Biochemist: A tryptophan sits in a loop at this site on methionine--tRNA ligase, and the binder facing it is a nanobody.

The target sequence is: MDYITIDEFSKVKLVVGKVIDVQDHPNADRLYILKVDLGNEVRQIVSGIKQWYKKEELLNKKIIIVYNLQPKNFRGVESQGMLLAAEDGNGNLSLLTVDRDIKEGSFVH

The starting nanobody is: QLQLVESGGGLVQAGGSMRLSCAASRNIVTYLNGWHRQAPGKQRELVAKIQVSGTDYADSVKGRFTISRDNTKNTVYLQMNSLKVEDTAVYYCAAEHGVMLIPYWGQGTQVTVSS

Predicted complex (target, then binder):
């Protein structure tokens, strides 16, 4: 097993966000375009989770995003971070969220 | 790392059939799965893909090619019927992770259609 140091882990900035809008990607059937409220800003996140989540399930959901991920363009749409999800290797996927009420923009450790 | 290994390519006469297989080193149900091809002197082009809404095909292969996936075997297939000389190309299996959106490619398998 390859270990990382706490300093290495600390380079990844994770924050709580709330999904405030969900739209189909115009150029990729499996992708959503999410607007994610971080309290002091709104981020646009592109993600391929449509197989597991309907738009209604995502709206108002609190999720965990990588805050300092370099922005990237996916089929003409910019993504400003990445959500976190767990996968079991059997085709199941579950989004990470917060267990108790906590404000958007809270840092995750 | 996800590894993809194509097999099933070779020489076939025009009008014939061939099935390509793409074995994945782990479960790929969470990935966008596809087949691409690259003919000599041309850019790599999408041939077929599997997505949430079903399958999609390049116009040049509709009605002749079928993409499928066996999740129990971590394998993606491309059934190619009524092959034409212009289908001659190196065929590549692709998988793109649904969350990280990172594409993985196989090494390619040659398909040659003789007249």

How should I read the comparisons?

Structural biologist: Every structure and binding effect here is inferred by computation, not measured. Numbering is sequential along each chain and follows no antibody scheme. Each trial mutates the best design so far.

Biochemist: Take G to L at position 98, in CDR3, where glycine makes a backbone hydrogen bond with target G48. What happens?

Structural biologist: It is about an equal predicted binder, so glycine stays. Leucine keeps that bond and meets target R30, G48 and W52, but binder V99 loses target M82 and L83. The changes may cancel.

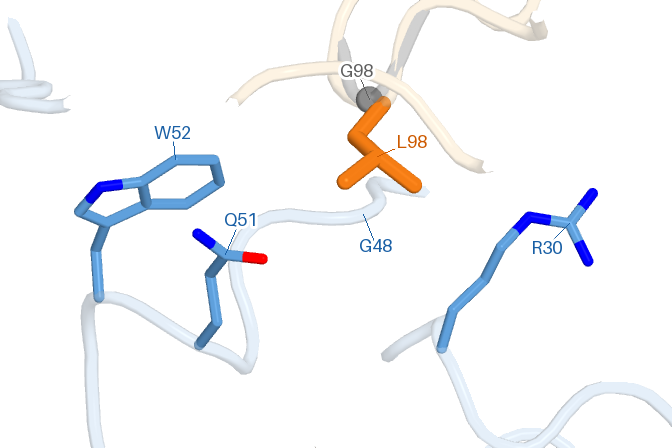
G to L at position 98, old side chain gray and new orange, with target R30, G48, Q51 and W52 blue. Throughout, dashed lines are the polar contacts of just the one model drawn; the discussion ignores those that don't recur across predictions.

Biochemist: What about T to S at position 30 with E to Q at position 96? The CDR1 threonine touches target W52 and hydrogen-bonds to E87; the CDR3 glutamate forms a salt bridge with target R30.

Structural biologist: That gives a far poorer predicted binder, with no reliable placement. Losing a methyl group and a charge could loosen both loops.

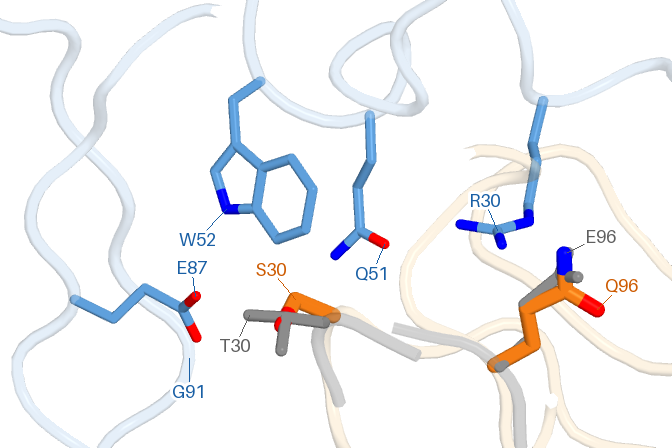
T to S at position 30 and E to Q at position 96, overlaid on the earlier pose near target R30, W52 and E87.

Biochemist: And at those same contacts, T to D at position 30 with E to D at position 96?

Structural biologist: Again a far poorer predicted binder, its position uncertain. Binder D30 might repel target E87, while the shorter D96 might fall short of target R30.

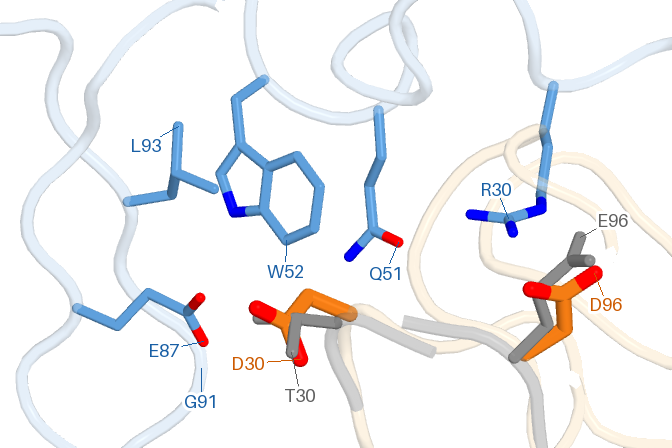
T to D at position 30 and E to D at position 96, overlaid on the earlier pose near target R30, W52 and E87.

Biochemist: Next is Q to Y at position 51, in CDR2, with H to L at position 97. The originals hydrogen-bond to target D29 and E87, respectively.

Structural biologist: The pair makes a much poorer predicted binder, without a trustworthy pose. Disturbing two polar contacts to acidic residues is a possible cause.

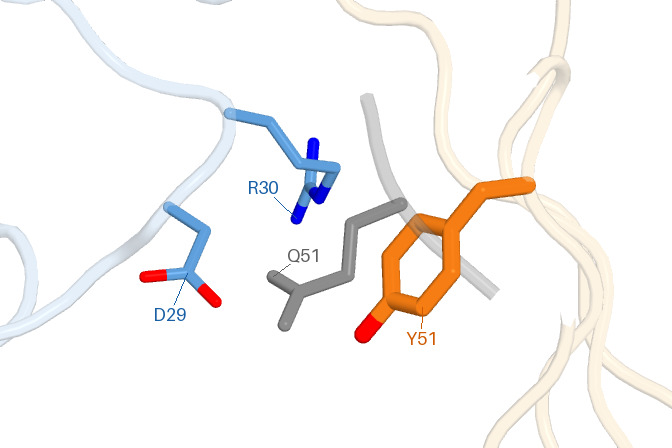
Q to Y at position 51, with target D29 and R30.

Biochemist: Back at the glycine bonded to target G48, how does G to P at position 98 fare?

Structural biologist: It is a far better predicted binder and becomes the best design so far. Proline keeps the backbone bond and rests against target G48 and W52, while binder S53 gains hydrogen bonds to target Q51. Leucine also reaches that tryptophan, so proline's advantage may come from stiffening the loop with little added bulk.

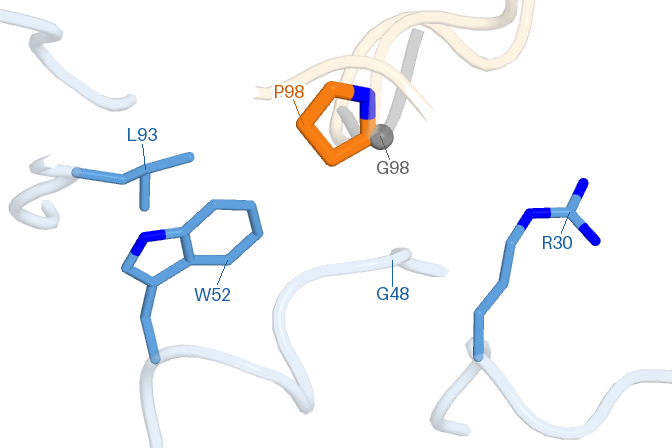
G to P at position 98, with target R30, G48, W52 and L93.

Biochemist: Consider T to Y at position 30 with V to M at position 99. Threonine now touches target W52, E87 and G91; valine touches target M82 and L83.

Structural biologist: The result is a poorer predicted binder. Tyrosine hydrogen-bonds along the target's D88 to N92 stretch, and methionine reaches target I49 and L83 through A85. These added contacts don't explain the decline.

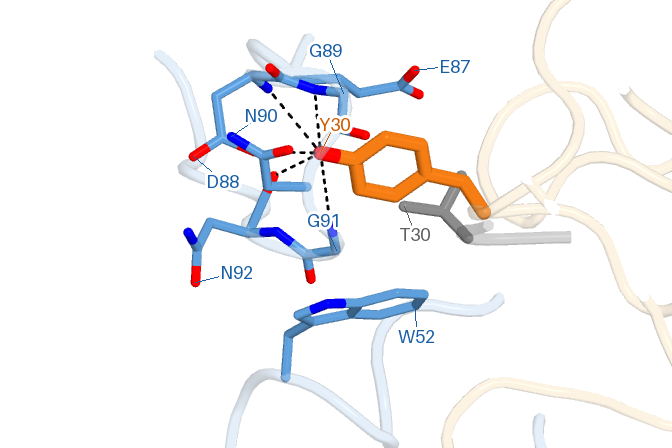
T to Y at position 30, with target W52 and E87 through N92.

Biochemist: What of T to V at position 30 with V to L at position 52? The threonine bonds to target E87; the CDR2 valine touches target W52 and bonds through its backbone to target Q51.

Structural biologist: This is a better predicted binder, and both mutations carry forward. Each new side chain lies against target W52 and G91, and the threonine's hydrogen bond disappears. Nonpolar cover for the tryptophan may outweigh that loss, though neither mutation can take sole credit.

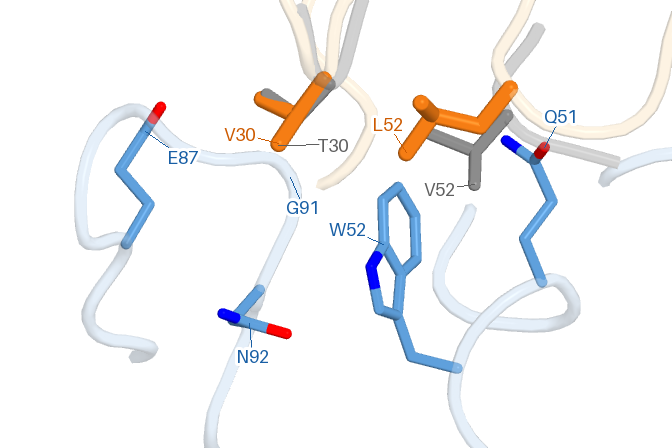
T to V at position 30 and V to L at position 52, with target Q51, W52, E87 and G91.

Biochemist: Binder L32, in CDR1, leans on target R30. What does L to F at position 32 do?

Structural biologist: It leaves a comparable predicted binder, so leucine remains. The ring adds target G48, and binder K49 pairs with target D29. There seems to be room for bulk, but little reward.

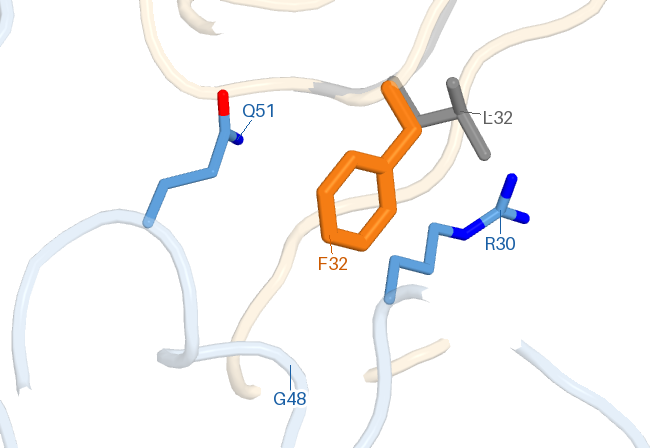
L to F at position 32, with target R30, G48 and Q51.

Biochemist: Then V to Q at position 30 with L to M at position 101? Valine covers target W52 and G91, and the CDR3 leucine sits among target L31, V46 and F74.

Structural biologist: A far poorer predicted binder results. Glutamine retains valine's contacts and bonds to the backbone of target N92; methionine trades target L31 for S47. Polarity beside the tryptophan or a looser hydrophobic fit could be responsible.

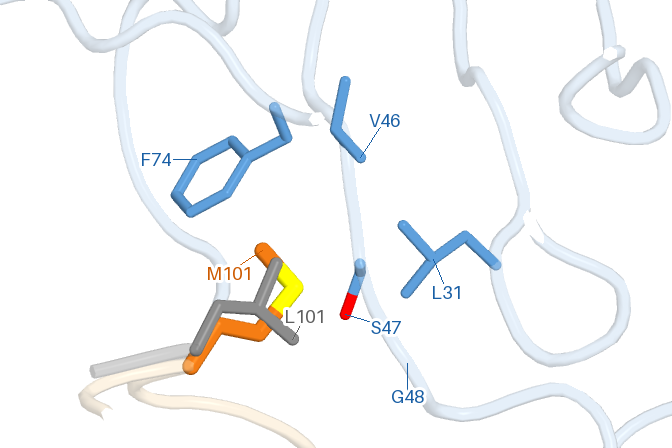
L to M at position 101, with target L31, V46, S47 and F74.

Biochemist: How about V to H at position 30 with L to S at position 52? Both originals touch target W52 and G91.

Structural biologist: Together they make a much poorer predicted binder. Both new residues hydrogen-bond to target Q51, but serine gives up leucine's packing, and binder N27 and V29 lose target G89. Polar bonds apparently cannot replace that fit.

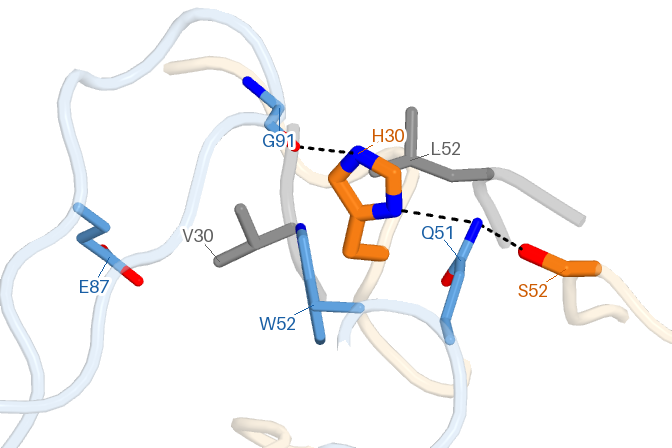
V to H at position 30 and L to S at position 52, with target Q51, W52, E87 and G91.

Biochemist: Now N to I at position 27 with S to G at position 53. Asparagine bonds to the backbone of target G89, and serine to target Q51.

Structural biologist: That variant is a far poorer predicted binder. Isoleucine touches target G89 without bonding, and glycine's backbone bonds to target D29. The nanobody shifts, taking its V30 off target W52, so the original bonds may help align it.

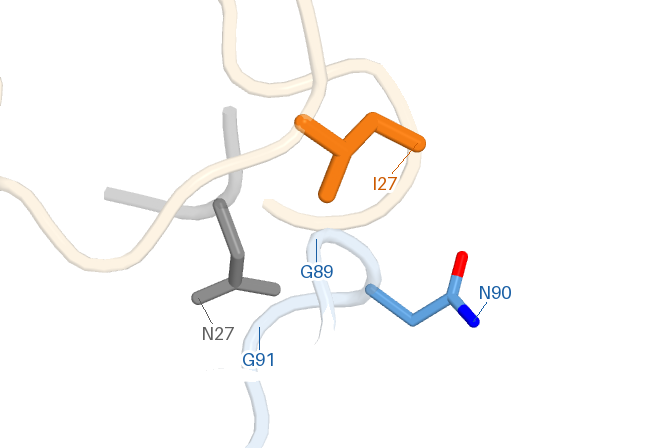
N to I at position 27 near target G89, N90 and G91, with the old binder overlaid on the new pose.

Biochemist: What follows from L to P at position 101, where leucine meets target L31, V46 and F74?

Structural biologist: It is a poorer predicted binder. Proline loses target V46, although binder M100 gains target F74 and M82. This hydrophobic patch probably needs leucine's reach.

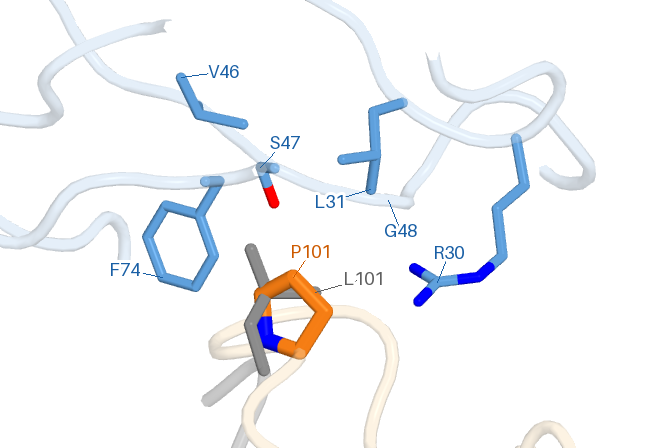
L to P at position 101, with target L31, V46 and F74.

Biochemist: And G to T at position 54 with H to S at position 97? The CDR2 glycine has no lasting contact; histidine bonds to target E87.

Structural biologist: The variant is a similar predicted binder and isn't kept. Threonine grazes target R30 and Q51, serine loses histidine's bond, and binder K49 pairs with target D29. The lost bond may be dispensable, or compensated.

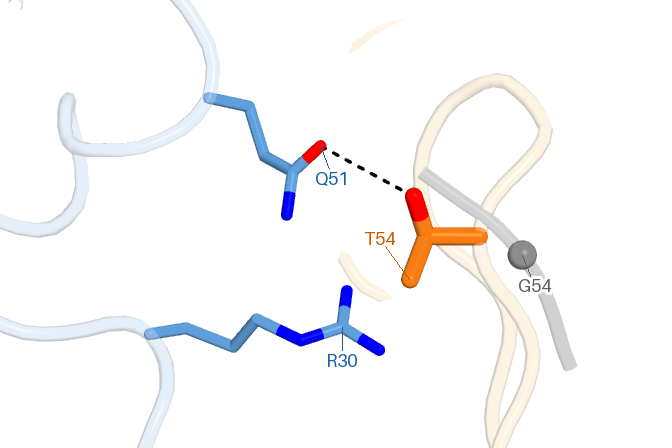
G to T at position 54, with target R30 and Q51.

Biochemist: Binder N33, in CDR1, has no regular partner on the target. Does N to V at position 33 matter?

Structural biologist: It is neither a clearly better nor a poorer predicted binder, presumably because valine finds no partner either. Asparagine stays.

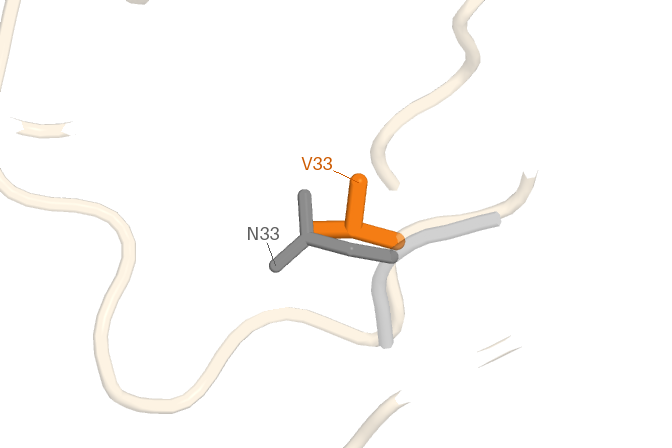
N to V at position 33, with no target residue near enough to show.

Biochemist: Take Q to Y at position 51 with P to F at position 98. Glutamine now touches the target's own Q51, and proline meets target G48 and W52.

Structural biologist: They yield a far poorer predicted binder that cannot be placed reliably. Two aromatic rings may crowd the interface, or CDR3 may lose its shape. Both trials containing this tyrosine fare badly, but neither isolates it.

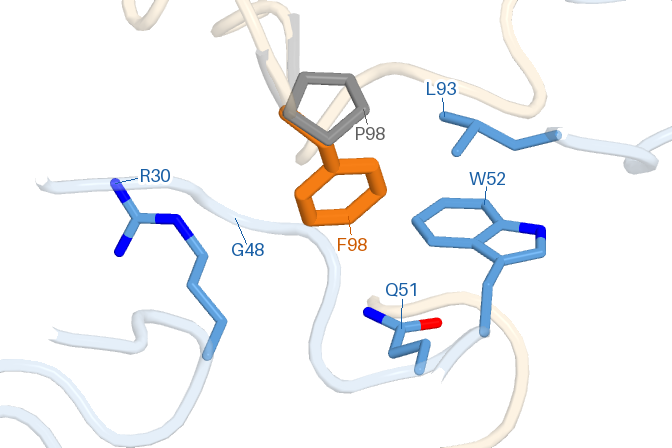
P to F at position 98, with target R30, G48 and W52.

Biochemist: What about G to D at position 54 with I to T at position 102, in CDR3? Neither original consistently touches the target.

Structural biologist: That is a better predicted binder, and both mutations are kept. Aspartate forms a salt bridge with target R30 and a hydrogen bond with target Q51, which loses its bonds to binder L52 and S53. Binder K49 pairs with target D29, while threonine only brushes target K72. Charge pairing is a plausible reason, though the mutations aren't separated.

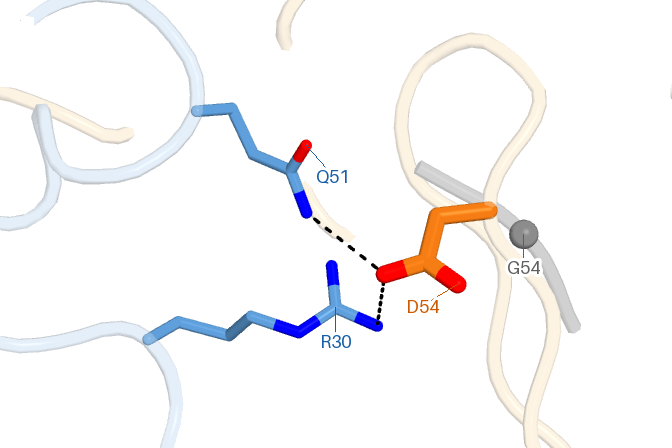
G to D at position 54, with target R30 and Q51.

Biochemist: And P to D at position 98, replacing the proline against target G48 and W52?

Structural biologist: It makes a far poorer predicted binder. Aspartate keeps those contacts, and both it and binder E96 form salt bridges with target R30. However, binder K49 loses target D29, and binder Q51 loses its bond to target R30. The extra charge may disrupt that network, and proline's rigidity is gone.

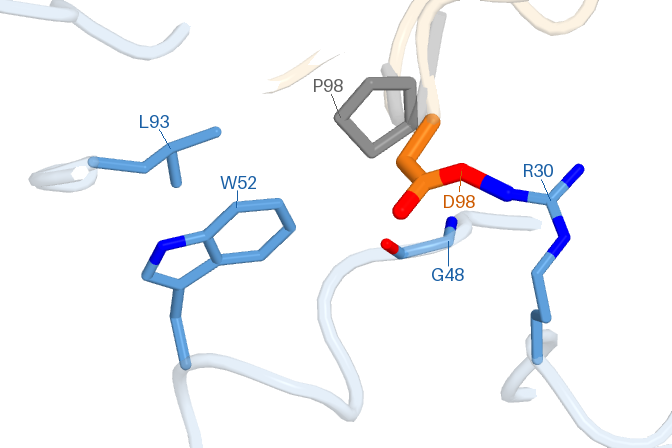
P to D at position 98, with target R30, G48, W52 and L93.

Biochemist: Which design comes out best overall?

Structural biologist: The one carrying V30, L52, D54, P98 and T102, a far better predicted binder than the start, with a confidently modelled interface.

Its sequence is: QLQLVESGGGLVQAGGSMRLSCAASRNIVVYLNGWHRQAPGKQRELVAKIQLSDTDYADSVKGRFTISRDNTKNTVYLQMNSLKVEDTAVYYCAAEHPVMLTPYWGQGTQVTVSS

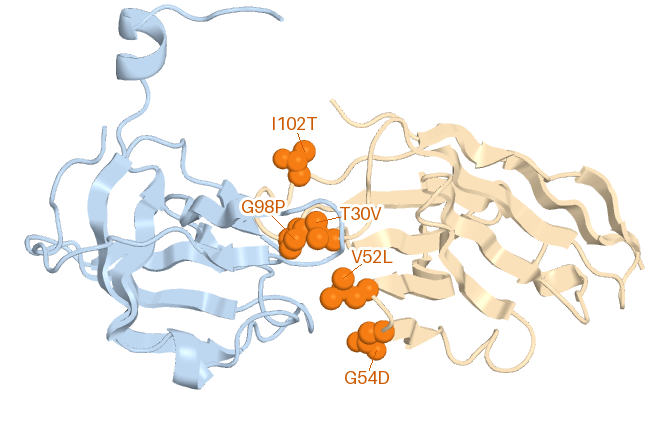
The final complex, target pale blue and binder pale orange, with side chains that differ from the start as orange spheres.

Biochemist: So what does this target want from a binder?

Structural biologist: The predictions favor nonpolar side chains around target W52: most clearly proline at binder position 98, whose backbone bonds to target G48, then valine at 30 and leucine at 52, supported as a pair. They favor leucine at 101 against target L31, V46 and F74, with binder V99 retained against target M82 and L83.

Polar contacts complete the modelled interface: binder D54 pairs with target R30, binder K49 with target D29, and binder N27 bonds to the backbone of target G89.

The predictions disfavor aspartate at binder position 98 and proline at 101. Paired mutations also caution against large or charged residues at 30, tyrosine at 51, serine at 52 and replacing binder E96. Extra hydrogen bonds or salt bridges appear to be a poor trade when they cost packing or loop shape.